# Tuning a nanobody against a Helicobacter GP-PDE domain-containing protein

This site asks a binder to cover a hydrophobic patch while accommodating the charges around it. The target, a GP-PDE domain-containing protein from Helicobacter, presents a largely helical surface where leucine and phenylalanine side chains lie beside acidic ones, and burying a carboxylate without a polar partner is generally costly.

Target sequence: MLILGHPLIPSPRFIFIKNTDDIHSSTNNDIVYFEAHPKNLELAKYCFENSVNFSVVFLLHKTETDIFFLFNAFKPHYYIFKDIKQAITAQSHATNYLLDSKILFSMDLNDTELWEICAKNQIDGVISKDLILLK

Starting nanobody (VHH): QVQLQESGGGLVQAGGSLRLSCAASGSSLSDYLVGWYRQAPGKQRELVAVILKEFTNYADSVKGRFTISRDNAKNTVYLQMDSLRPEDTAVYYCNARDLYDDGDEYWGQGTQVTVSS

All structures here are computed, and so is every judgment of whether a substitution strengthens, weakens or maintains binding; nothing is measured. Numbering runs sequentially along each chain, with no antibody scheme. Each design makes one substitution in the template, meaning the best nanobody so far, and is compared with it.

## L99I

Leu99, in the nanobody's CDR3, rests against target Pro38. Changing it to isoleucine is predicted to be beneficial, and this design becomes the template. Ile99 touches the same proline, so the contacts do not explain the gain, though branching nearer the backbone may steady the loop.

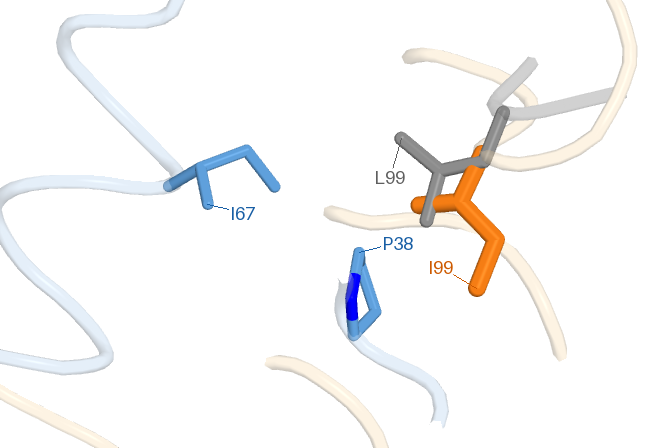
L99I near Pro38 and Ile67, with the old side chain gray, the new one orange and target residues blue. Each close-up shows one of several predicted models, with close polar atoms joined by dashes; a bond that most other predictions lack is treated as absent in the text.

## N57S

Asn57 in CDR2 hydrogen-bonds to the backbone of target Phe69 and touches Ala73. Serine here is predicted to be neutral, so the template keeps asparagine. Ser57 retains the hydrogen bond and leans on Phe69 instead of Ala73, suggesting that a small polar group can do the job.

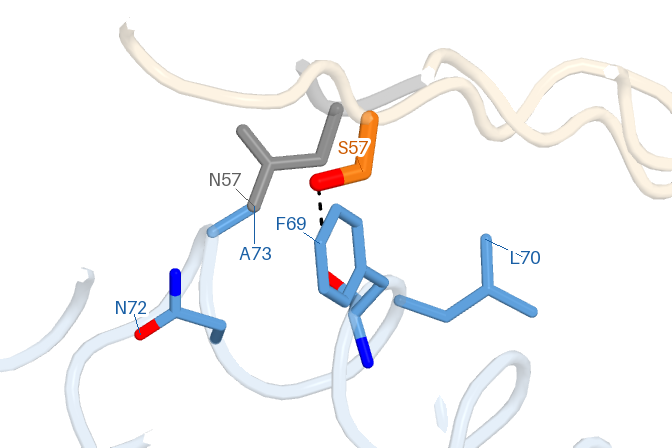
N57S with target Phe69, Leu70, Asn72 and Ala73.

## R97H

Arg97 in CDR3 forms a salt bridge with target Asp66. The prediction for histidine is neutral, and arginine stays. His97 hydrogen-bonds to Asp66 and touches target Thr63, which together may compensate for the lost ion pair.

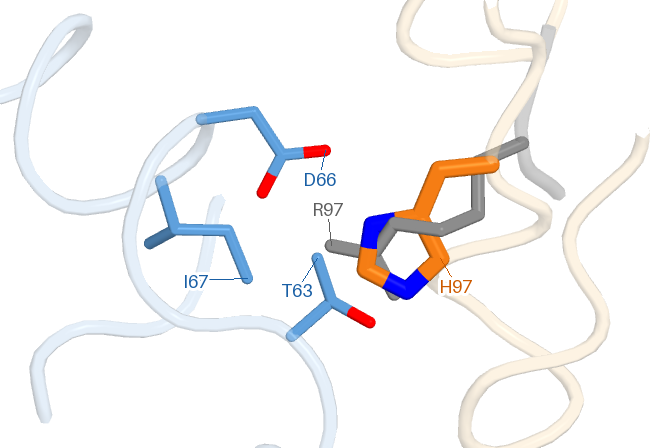
R97H with target Thr63, Asp66 and Ile67.

## R97Q

Glutamine next replaces the arginine that pairs with target Asp66. This is predicted to be strongly deleterious. Gln97 touches target Glu64 and hydrogen-bonds to Asp66, which also gains a hydrogen bond from nanobody Tyr37. Losing the positive charge probably hurts, but histidine also gives up the salt bridge, and the contacts do not explain the difference.

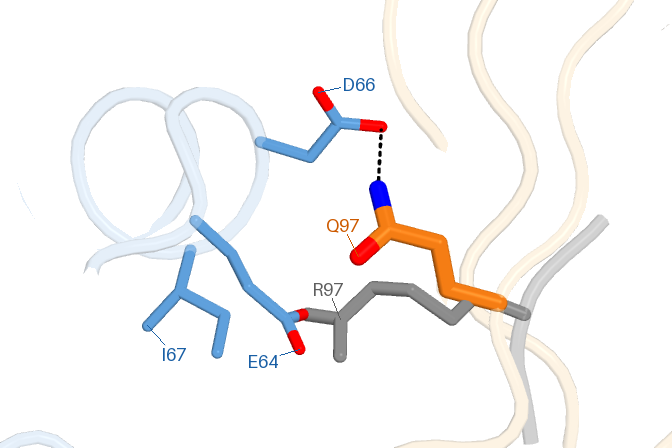
R97Q with target Glu64, Asp66 and Ile67.

## N57Q

This substitution adds a methylene to Asn57, the residue bonded to the target's Phe69 backbone. It is predicted to be deleterious. Gln57 touches target Phe69, Leu70 and Ala73 but makes no hydrogen bond, perhaps because its amide now overshoots the backbone.

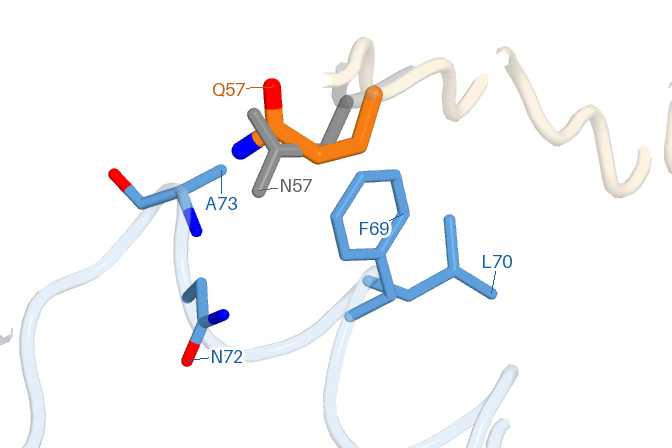
N57Q with target Phe69, Leu70, Asn72 and Ala73.

## F55Y

Phe55 in CDR2 lies against target Leu41, Glu42, Lys45 and Phe74. Adding a hydroxyl is predicted to be neutral and is not carried forward. Tyr55 keeps only Leu41 and Phe74, while nanobody Glu54 no longer sits close to the like-charged Glu42. The ring's hydrophobic contacts appear sufficient, possibly helped by reduced repulsion.

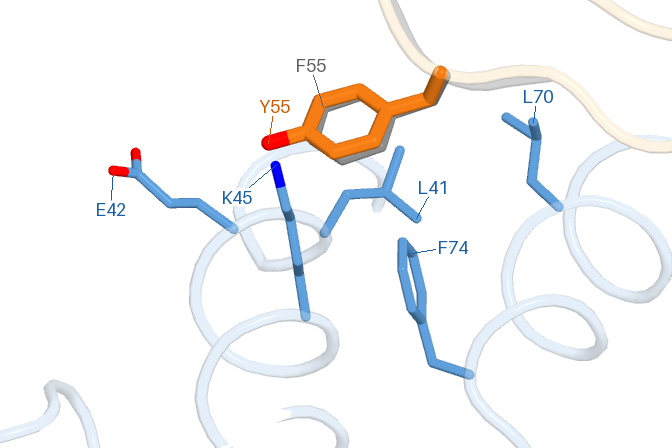
F55Y with target Leu41, Glu42, Lys45, Leu70 and Phe74.

## N57F

Phenylalanine takes the place of Asn57, which meets the target's Phe69 backbone and Ala73. A strongly deleterious effect is predicted. Phe57 touches Phe69 without a hydrogen bond, and nanobody Leu47 and Leu52 lose their contacts with Phe69 and Leu70, respectively. Nanobody Asp60 now reaches target Tyr97, suggesting that the bulky ring shifts the whole binding face.

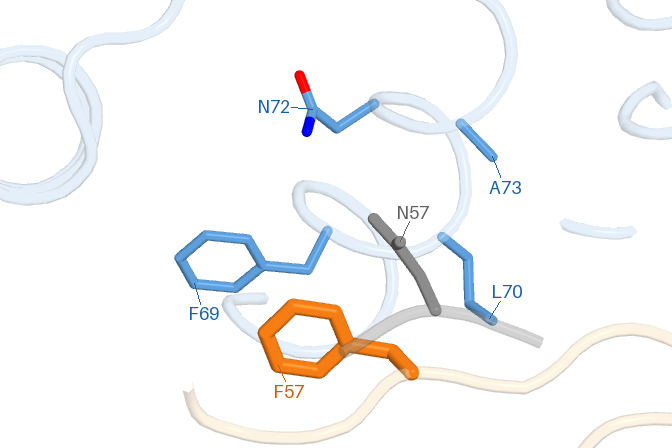
N57F with target Phe69, Leu70, Asn72 and Ala73.

## L33I

Leu33 in CDR1 contacts target Asp66, Ile67 and Leu70. Its isomer isoleucine is predicted to be beneficial, giving a new template with both Ile33 and Ile99. Ile33 keeps Asp66 and Leu70 but drops Ile67. With no new partner to credit, a better fit of the β-branched shape is a plausible reason.

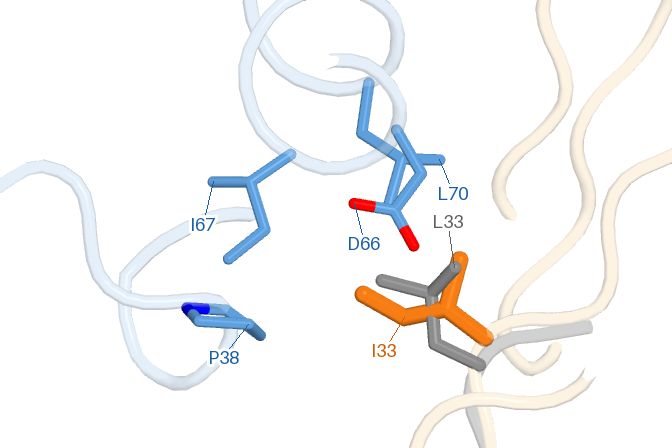
L33I with target Pro38, Asp66, Ile67 and Leu70.

## R97Y

In this template, Arg97 forms salt bridges with both Glu64 and Asp66 of the target. Tyrosine in its place is predicted to be strongly deleterious. Tyr97 only grazes target Lys62, although nanobody Tyr37 gains a hydrogen bond to Asp66. Position 97 no longer engages either carboxylate, which likely accounts for the loss.

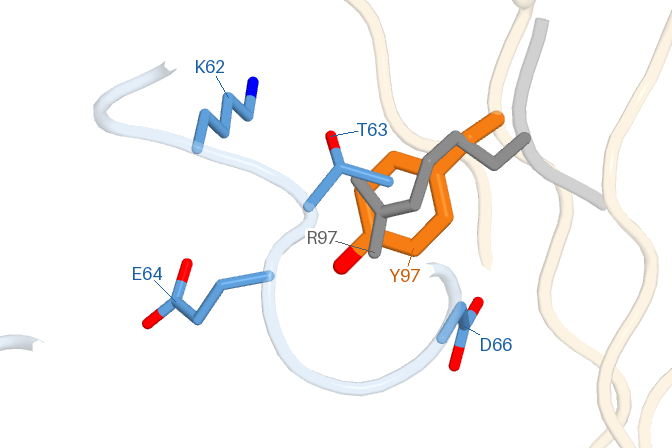
R97Y with target Lys62, Thr63, Glu64 and Asp66.

## L52I

Leu52 in CDR2 spans target Pro38 and Leu70. With isoleucine the predicted effect is neutral, and leucine stays. Ile52 holds only Leu70, but nanobody Ile33 picks up Pro38 and the Ile99 backbone hydrogen-bonds to target His37. The neighbours seem to make up the difference.

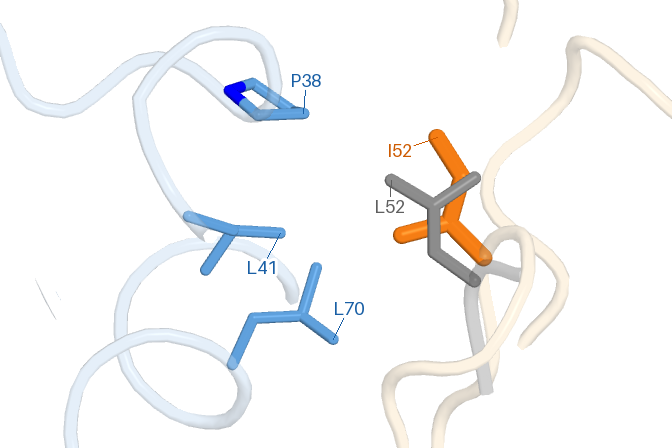
L52I with target Pro38, Leu41 and Leu70.

## F55K

Lysine replaces the Phe55 ring that covers target Leu41, Glu42, Lys45 and Phe74. The substitution is predicted to be deleterious. Lys55 still touches Leu41 and Phe74 and forms a salt bridge with Glu42, while nanobody Ala59 meets target Tyr97. An ion pair apparently cannot repay the loss of a broad aromatic surface.

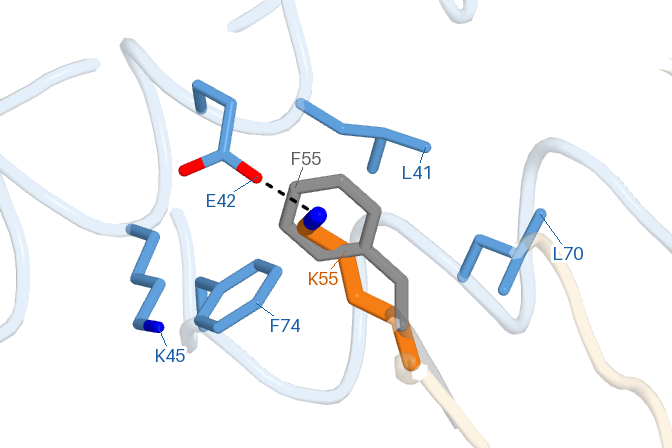
F55K with target Leu41, Glu42, Lys45, Leu70 and Phe74.

## A59W

Ala59 in CDR2 makes only glancing contact with target Phe69. The much larger tryptophan is predicted to be neutral and is not kept. Trp59 reaches target Tyr97, and nanobody Val50 gains contact with Phe69. There seems to be room at this edge, but little reward for filling it.

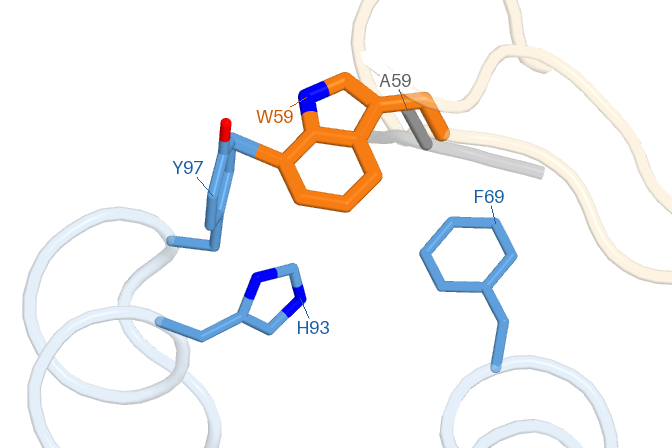
A59W with target Phe69, His93 and Tyr97.

## N57T

Threonine is tried in place of Asn57, the partner of the target's Phe69 backbone and Ala73. Here the prediction is deleterious. Thr57 keeps the hydrogen bond and touches Phe69 and Leu70, but nanobody Leu47 loses target Thr65. Since serine is tolerated, the extra methyl may disturb the fit; the hydrogen bond alone is not enough.

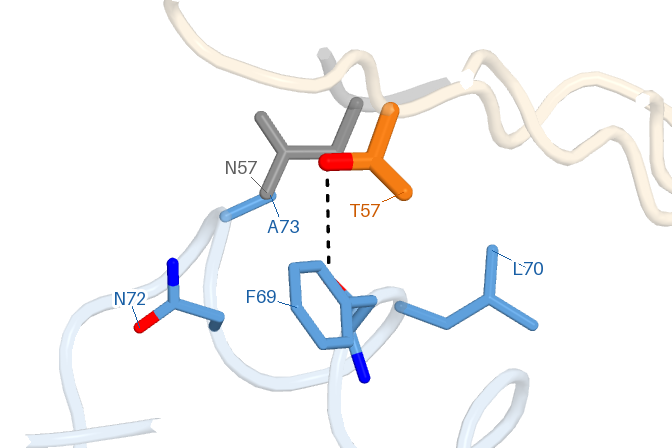
N57T with target Phe69, Leu70, Asn72 and Ala73.

## N95P

Asn95, at the base of CDR3, just brushes target Asp66. Proline is predicted to be neutral, leaving the template unchanged. Pro95 has no consistent target contact, while nanobody Val50 gains Phe69 and nanobody Glu105 approaches the like-charged Asp66. The asparagine probably contributes little directly.

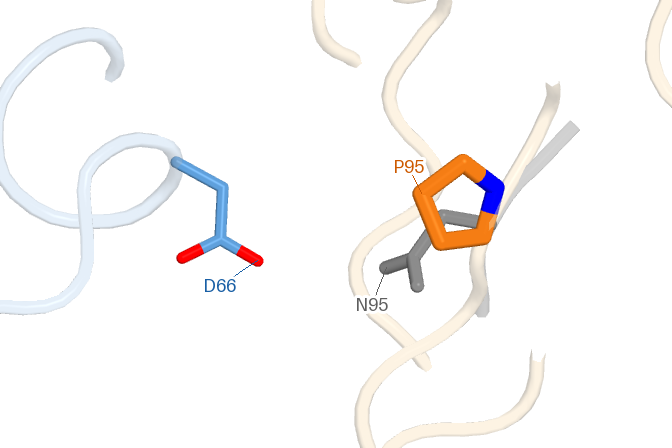
N95P with target Asp66.

## L52N

Polar asparagine replaces Leu52, which touches target Pro38 and Leu70. This substitution is predicted to be neutral, and the template stands. Asn52 keeps Leu70 while nanobody Ile33 again takes over Pro38, which may explain why the position accepts such different chemistry.

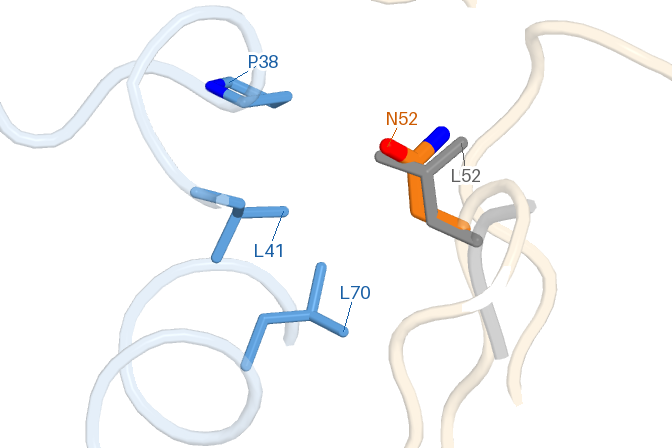
L52N with target Pro38, Leu41 and Leu70.

## I33M

Ile33, which sits against target Asp66 and Leu70, becomes methionine. The predicted effect is strongly deleterious. Met33 keeps both partners and adds Ile67, as leucine did. Both residues that reach Ile67 fare worse than isoleucine, so a compact, rigid shape may matter more than reach, though the contacts do not explain the size of the drop.

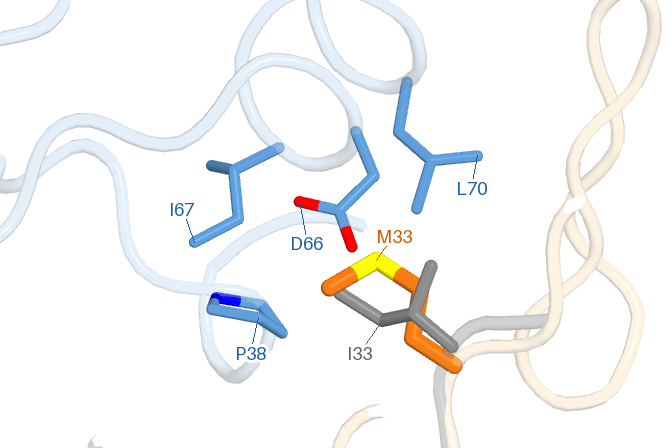
I33M with target Pro38, Asp66, Ile67 and Leu70.

## F55P

Proline replaces Phe55 and its contacts with target Leu41, Glu42, Lys45 and Phe74. It is predicted to be strongly deleterious. Pro55 reaches only Phe74, so most of the packing is gone, and its constrained backbone may also distort CDR2.

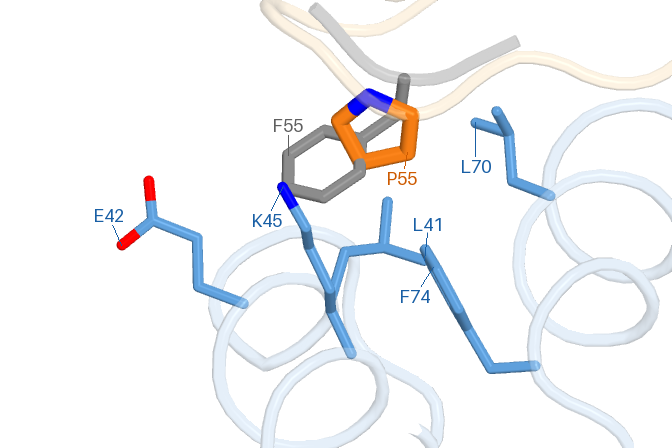
F55P with target Leu41, Glu42, Lys45, Leu70 and Phe74.

## What this target wants from a binder

The best design carries L33I and L99I. It is predicted to bind far better than the starting nanobody, with moderate confidence in the modelled interface.

Final sequence: QVQLQESGGGLVQAGGSLRLSCAASGSSLSDYIVGWYRQAPGKQRELVAVILKEFTNYADSVKGRFTISRDNAKNTVYLQMDSLRPEDTAVYYCNARDIYDDGDEYWGQGTQVTVSS

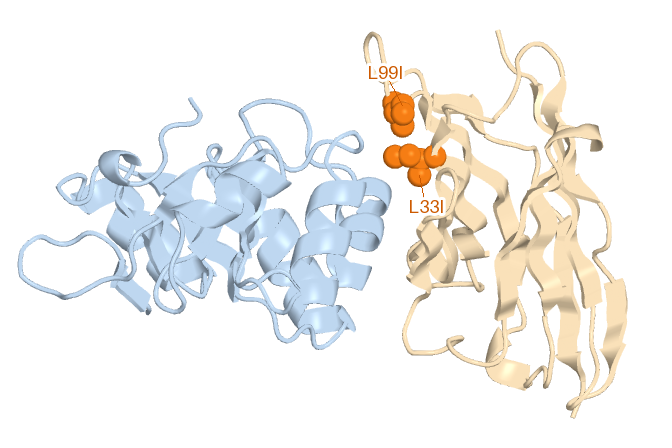
The final complex, with the target pale blue, the nanobody pale orange and the side chains that differ from the start as orange spheres.

The predictions favor compact, β-branched hydrophobes at two nanobody positions: Ile33 against target Asp66 and Leu70, and Ile99 against Pro38. They also favor an aromatic ring at 55, phenylalanine or tyrosine, over target Leu41 and Phe74. Nanobody Leu47 and Val50 complete the cover of the helix running from Thr65 to Leu70, though neither is varied here.

For the polar contacts, the preference is asparagine or serine at 57, bonded to the target's Phe69 backbone, and arginine at 97, facing Glu64 and Asp66, with histidine a tolerated alternative. Positions 52, 59 and 95 accept the substitutions tried without a predicted gain.

The predictions argue against methionine at 33, lysine or proline at 55, glutamine, threonine or phenylalanine at 57, and glutamine or tyrosine at 97. On this surface, they favor a well-fitting side chain over one that simply reaches more neighbours.